# Designing a minibinder against a Chitinophagia gliding motility-associated protein

The target is a gliding motility-associated C-terminal domain-containing protein from Chitinophagia, or possibly one domain of it: MKKDCYIEMPNTFTPNGDGLNEYFFPKSLLSRGVTAFKMSIFNRWGQLIFETTNPEGRGWDGRWNGVLQSNGVYIYLLDATLKNGQTEHYQGNVTLLR

The starting binder has 85 residues: SRYYAEYVDEDGNVLLRIRPPIDRLERDAPHVGEVVDDDGNPIGRAIFRPDDRNRFFFFPNEALENPDVPPPVLPPGRLVFYRIN

Predicted starting complex, target first:
Amino acid sequence: MKKDCYIEMPNTFTPNGDGLNEYFFPKSLLSRGVTAFKMSIFNRWGQLIFETTNPEGRGWDGRWNGVLQSNGVYIYLLDATLKNGQTEHYQGNVTLLR
Amino acid sequence: SRYYAEYVDEDGNVLLRIRPPIDRLERDAPHVGEVVDDDGNPIGRAIFRPDDRNRFFFFPNEALENPDVPPPVLPPGRLVFYRIN
């Protein structure tokens, strides 16, 4: 069984300047035909540290107002509308490692 | 007005009790509440939006204190809000 309408999220990224896995962003987002998009990242205390509505952007680089955020677990909310009018809503966590 | 909230499973059982935000509830803004046990002792923190009752994060004290501990996965449920007069 496959789910043709789901958006896959990475569970870890490493924003350490080596050019690999520097950003947190949904996998294969553009191939899903997204027409509206919002991703919000929060720390464990509920502060919004990153938000984007650009499905063609890079995503979160592990900074909040230019300041590198600590290693550990963060949470995300993701909302997407597809070309067929279907909406998808996701939540989960991501581990920042350097 | 002040509110409190409960996370309630599909059978109507109260799984978590959340002290409300002090000022007000905004439909689409994130809110942070204190989660308490039956005796009123703080056991963690909740992050939620009033309009998105299915997307709710609970950080028990151990996850607040230890950045490598992810929030637990809760059973299916929803937030229910109560006004305190």

The site is a surface of target strands and adjoining loops. The target's F42, V73, I75 and L77 offer hydrophobic contacts, its D79, H89 and Q91 offer polar partners, and one of its loops presents R44, W45 and G46. At the start, the binder rests I47, F57 and F59 against target I75, while binder R55 forms a salt bridge with target D79.

All structures and effects on binding here are a prediction model's presumably reasonable guesses, not measurements. Each variant mutates the best binder so far, called the baseline, and is compared with it.

## The hydrophobic strand surface and the target's W45 loop

Variant 1 combines F57V and D68F, and the modelled interface improves. On a binder strand, F57 spreads over target I75, L77, Q91 and G92; the smaller valine keeps only I75 and Q91. In a binder loop, D68 only grazes the target, whereas F68 lies against target N71, G72 and L97. An aromatic ring plausibly suits this uncharged patch better than a carboxylate, though the credit cannot be divided. Both mutations enter the baseline.

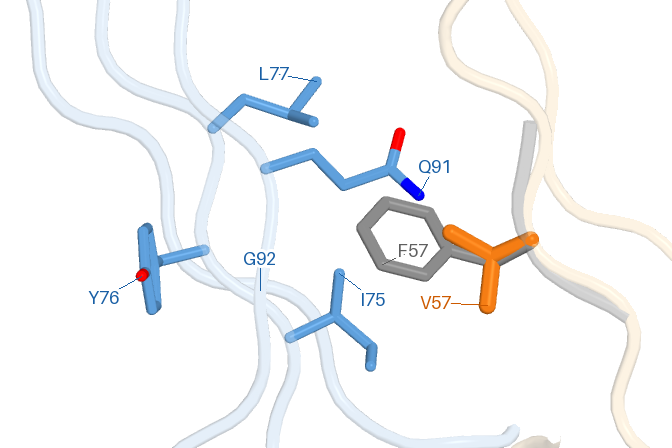
F57V beside target I75, L77, Q91 and G92, with the old side chain gray, the new one orange and target residues blue. Each close-up shows one of several predicted models, with close polar atoms joined by dashes; only those that persist from model to model count as bonds in the text.

Variant 2, P21R with R45A, is expected to hurt greatly. The binder no longer has a reliably predicted position on the target. Its loop residue P21 has no stable contact in the baseline, and its strand residue R45 only brushes target W45, so the contacts explain little. Losing proline's rigidity or arginine's reach might matter. The baseline stands.

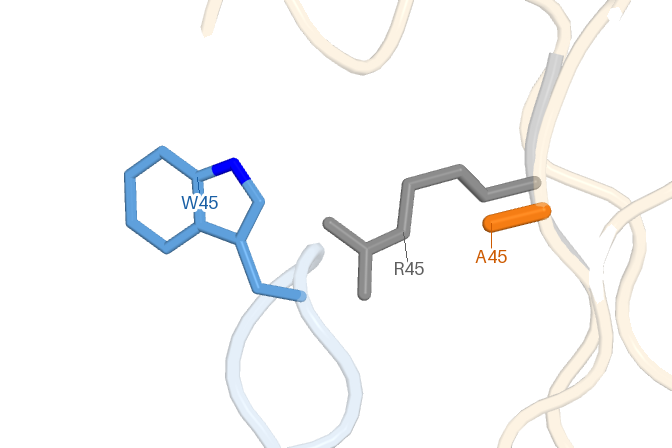
R45A shown with target W45.

With R53P and F59I, variant 3 improves the modelled interface. Binder loop position 53 makes no lasting contact as either residue, while strand residue I59 keeps the phenylalanine's partners, target R44 and I75. The gains lie elsewhere: binder I47 now meets target F42 and I75, and binder L64 meets target W45. A smaller side chain may let the surfaces settle together, or proline may steady the loop. Both mutations are kept.

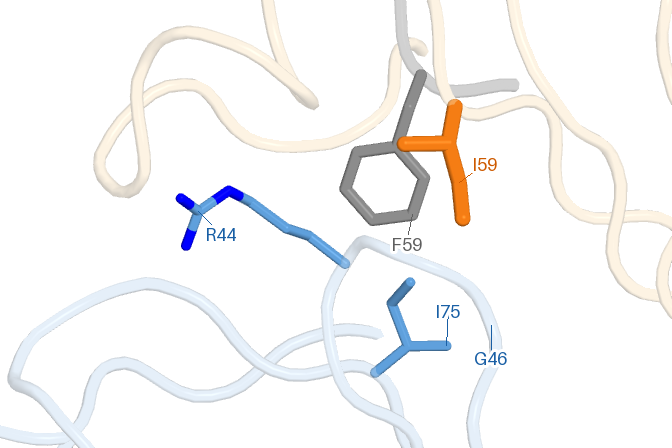
F59I shown with target R44, G46 and I75.

Variant 4 introduces L64E and P67W, and the modelled interface deteriorates sharply. In the baseline, the binder's helix residue L64 leans on target W45 and hydrogen-bonds through its backbone to target R44. Binder loop residue P67 touches that arginine and shares a backbone hydrogen bond with target V73. The variant yields no dependable docking arrangement. A charge against tryptophan or a bulky ring in the loop could each be responsible, and neither is kept.

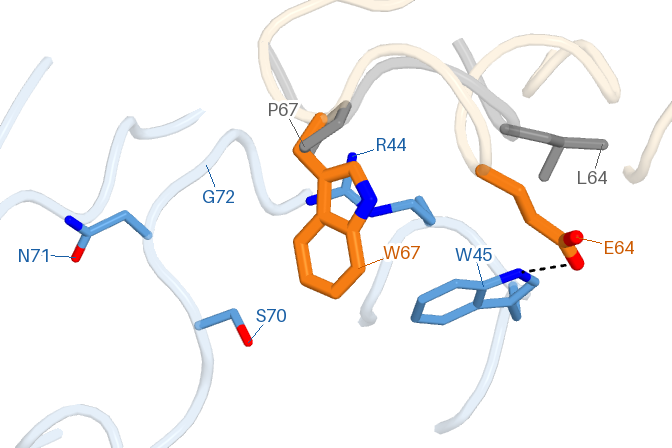
P67W and L64E shown with target R44, W45, N71 and G72.

## Around the target's D79, H89 and R44

Variant 5 pairs R55Y with I59Y and is expected to hurt badly. From a binder loop, R55 lies along target L77, H89 and Q91, pairs with D79, and hydrogen-bonds to the backbone of L78 and Y90. In the variant the binder shifts: Y55 merely skims target V73, and position 59 leaves target R44 and I75 for T12 and L97. Lost polar anchoring or a larger, more polar strand residue may drive the move. The baseline is unchanged.

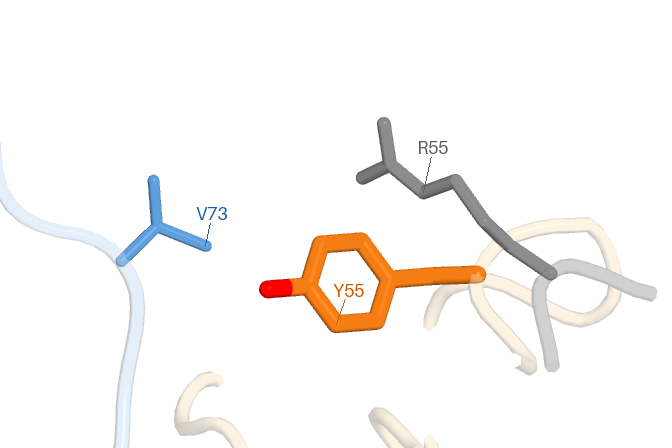
R55Y near target V73, with the old binder laid onto the new pose.

Variant 6 carries R55H alone, which is expected to help. Histidine gives up the salt bridge and the bonds to the backbone of target L78 and Y90. It sits against target L77, D79, H89 and Y90 and hydrogen-bonds to D79 and Q91. Binder R49 also gains a hydrogen bond to target S40 and a salt bridge with target E51, and binder N54 bonds to target H89, although binder I47 leaves target I75. The compact polar ring apparently fits while letting neighbours reach their own partners. R55H joins the baseline.

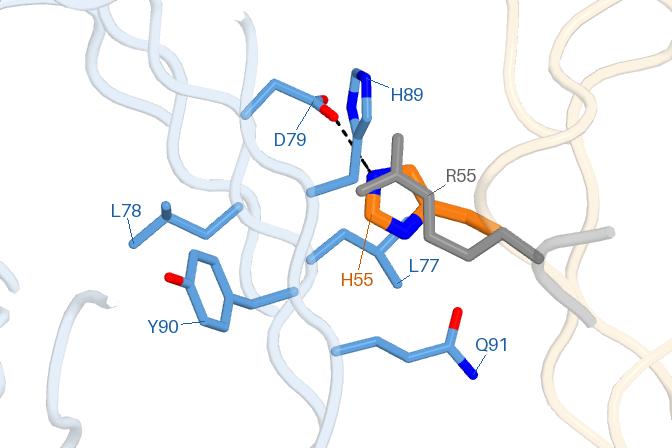
R55H among target L77, D79, H89, Y90 and Q91.

In variant 7, P30I and P67E make the modelled interface deteriorate. Both loop positions keep their partners: I30 touches target F42, and E67 retains target R44 and the backbone bond to V73 while adding G72. Elsewhere, binder R49 and N54 lose their newly gained polar bonds. The local contacts do not explain that loss, and the variant is dropped.

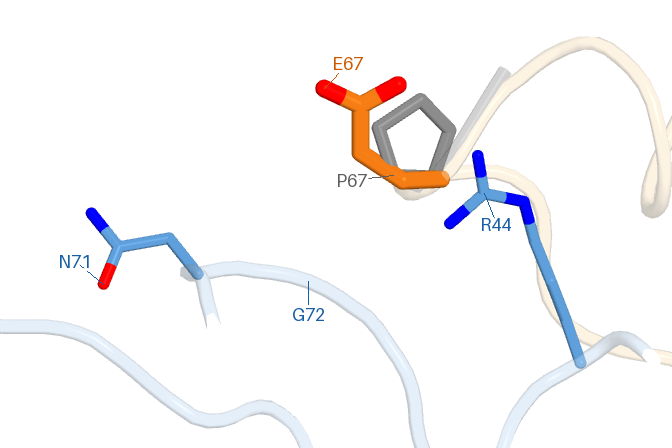
P67E shown with target R44, N71 and G72.

Variant 8 combines P67E with N54H, and the modelled interface improves. E67 again adds contact with target G72. In its loop, H54 touches and hydrogen-bonds to target H89 just as asparagine does, perhaps with a better fit from its broader ring. Since variants 7 and 8 share P67E, their difference points to a cost from P30I, a benefit from N54H, or both. N54H and P67E are carried forward.

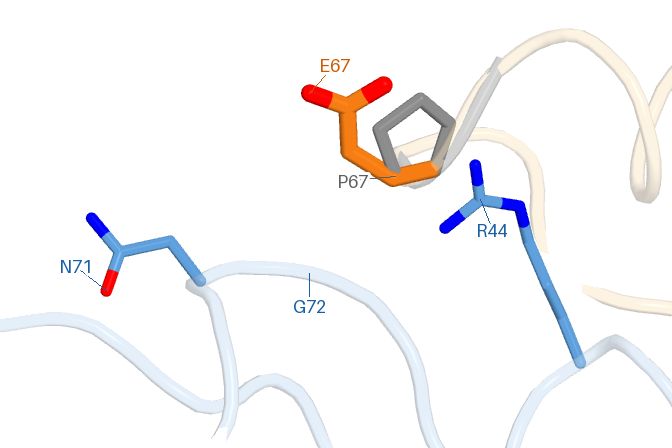
P67E beside target R44, N71 and G72.

Variant 9, R45V with I59M, is expected to hurt considerably. Both sit on binder strands. R45 now lies on target W45 and hydrogen-bonds to its backbone; valine, short and without a side-chain donor, scarcely reaches target R44. M59 keeps isoleucine's contacts with target R44 and I75, while binder H54 and H55 lose some of theirs. Losing the hold on target W45 is a plausible cause, though methionine may contribute. Neither mutation is retained.

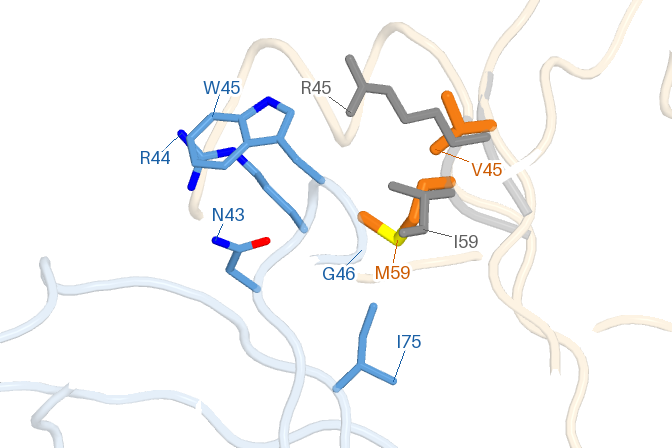
I59M and R45V shown with target R44, W45, G46 and I75.

The mutations of variant 10 are F56K and E67D, and the modelled interface deteriorates markedly. Binder loop residue F56 bonds through its backbone to target Q91, which K56 hardly contacts. D67 gains a salt bridge with target R44 but leaves G72, and binder H55 loses packing on target D79 and Y90 and its bond to Q91. The new charge pair seems unable to offset a disturbed loop. The baseline stays.

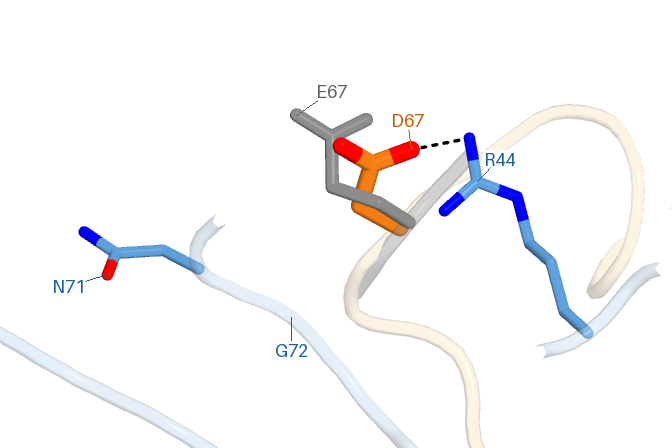
E67D shown with target R44, N71 and G72.

## The target's L97 patch and the strands around L77

Variant 11 makes A29E and F68N, which together are expected to hurt severely. Binder loop position 29 has no regular partner before or after. F68 covers target N71, G72, T95 and L97, whereas N68 only brushes G72 and V73. Binder P30 and V32 also come away from target F42 and G46, and new contacts elsewhere do not compensate. This fits a preference for a large hydrophobic side chain at 68, without clearing A29E. Both are discarded.

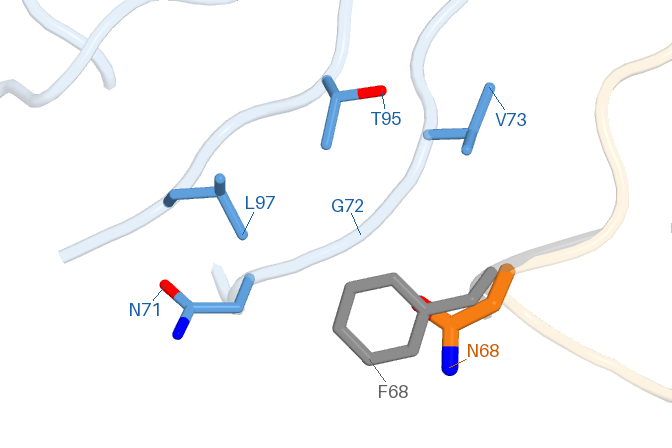
F68N shown with target N71, G72, V73, T95 and L97.

With F56L and V57I in variant 12, the modelled interface deteriorates greatly. L56 preserves the backbone bond to target Q91, and I57 touches target L77 and Q91 in addition to valine's partner, I75. Yet binder R49 loses its bonds to target S40 and E51, and binder H54 its bond to target H89. Extra bulk at 57 or a changed loop shape at 56 may displace these neighbours. Even conservative mutations can be costly, and the baseline holds.

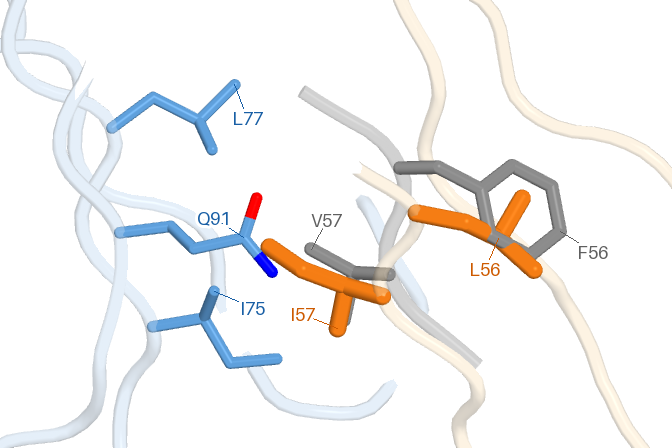
V57I and F56L shown with target I75, L77 and Q91.

Variant 13 joins H55T to F68N and is expected to hurt substantially. Of histidine's partners, threonine keeps only target L77, probably being too short to span the polar residues. N68 again gives up the ring's packing, and binder R49 and H54 lose their polar bonds. F68N has now appeared in two poor variants, which is suggestive but does not isolate it. The pair is rejected.

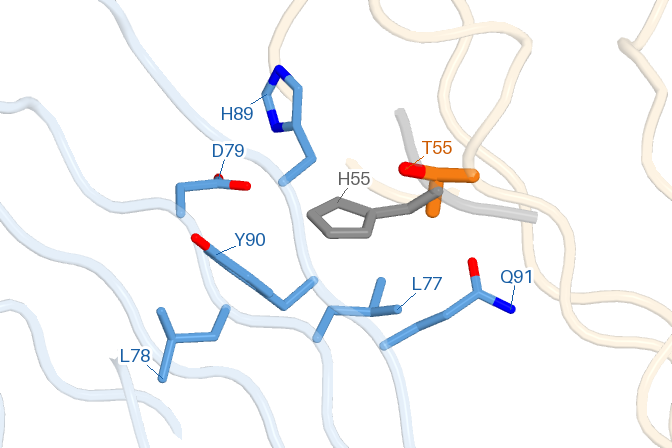
H55T among target L77, D79, H89, Y90 and Q91.

## The binder's contact loops

Variant 14 contains R49E and L64P, and the modelled interface deteriorates drastically. No trustworthy placement of the binder emerges. Glutamate would relieve the like-charge approach of binder loop residue R49 to target K38, but would replace a salt bridge to target E51 with possible repulsion. Proline could distort the binder helix that meets target R44 and W45. Either might explain the result, and neither is adopted.

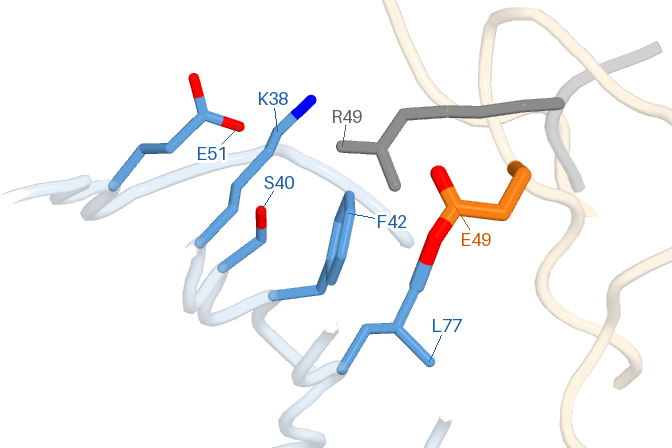
R49E shown with target K38, S40, F42 and E51.

E67G and P70S, in variant 15, are expected to hurt a great deal. G67 keeps the backbone bond to target V73 but has no side chain to lay against R44 and G72. Binder position 70 makes only glancing contact with target V73 and N93 either way. Both mutations probably loosen the loop, which may explain why binder R49 and H55 also lose contacts. The baseline remains.

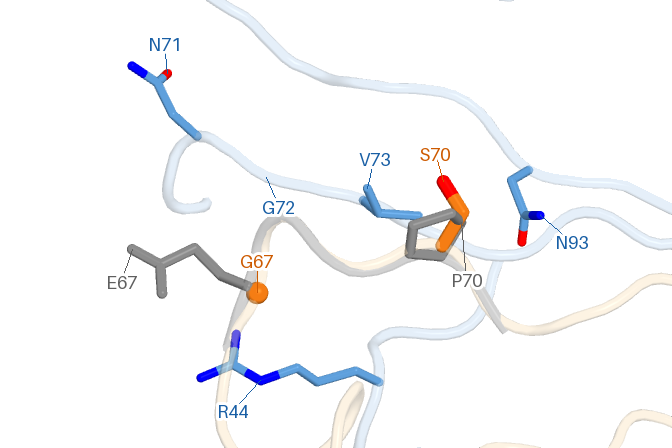
E67G and P70S shown with target R44, G72, V73 and N93.

Variant 16 restores two starting residues through H54N and H55R, and the modelled interface deteriorates. R55 recovers its salt bridge with target D79 and its bonds to the target backbone. However, N54 has no stable hold on target H89, and binder R49 loses target S40 and E51. This mirrors variant 6 and suggests that histidine at 55 is valuable partly for what it lets its neighbours do. Both histidines stay.

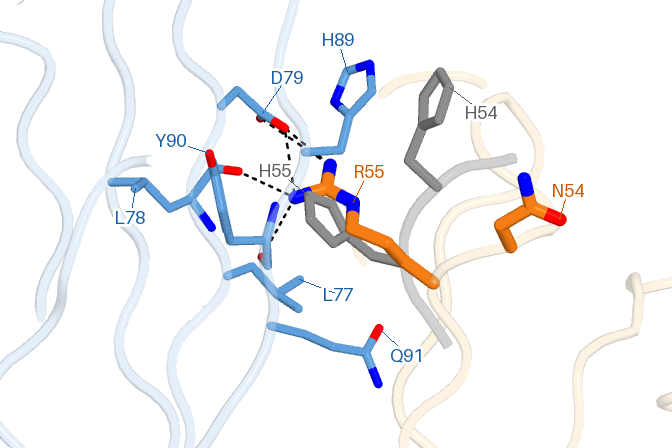
H55R and H54N shown with target L78, D79, H89, Y90 and Q91.

## The interface as a whole

The best design is variant 8, carrying R53P, N54H, R55H, F57V, F59I, P67E and D68F. Its interface is confidently predicted and is modelled as far better than the starting one.

Its sequence is: SRYYAEYVDEDGNVLLRIRPPIDRLERDAPHVGEVVDDDGNPIGRAIFRPDDPHHFVFIPNEALENEFVPPPVLPPGRLVFYRIN

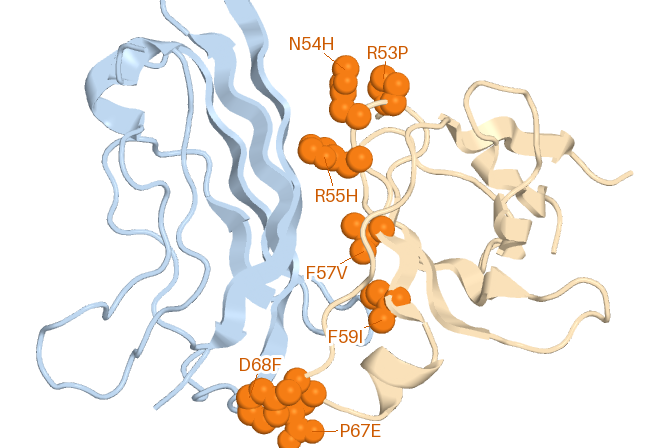
The final complex, with the target pale blue, the binder pale orange and side chains that differ from the start as orange spheres.

The predictions favor compact hydrophobic residues, V57 and I59, over target I75, with binder P30 and I47 on target F42 and an aromatic F68 on the patch around target L97. At target W45 they favor a long hydrogen-bond donor, R45, and a hydrophobic L64. Binder E67 supplies both packing on target R44 and G72 and a backbone bond to V73.

The clearest preference, and the only one tested alone, is histidine at binder position 55, facing target D79 and Q91. The favored arrangement also has binder H54 bonding to target H89, the backbone of binder F56 to target Q91, and binder R49 to target S40 and E51.

What to avoid is less certain, because it comes from paired mutations. The predictions disfavor short side chains at binder position 45, tyrosine or threonine at 55, replacing F56, more bulk at 57 or 59, glutamate or proline at 64, a small polar residue at 68, and a more flexible loop from 67 to 70. Above all, they disfavor gaining a local contact at the expense of the polar network around binder R49, H54 and H55.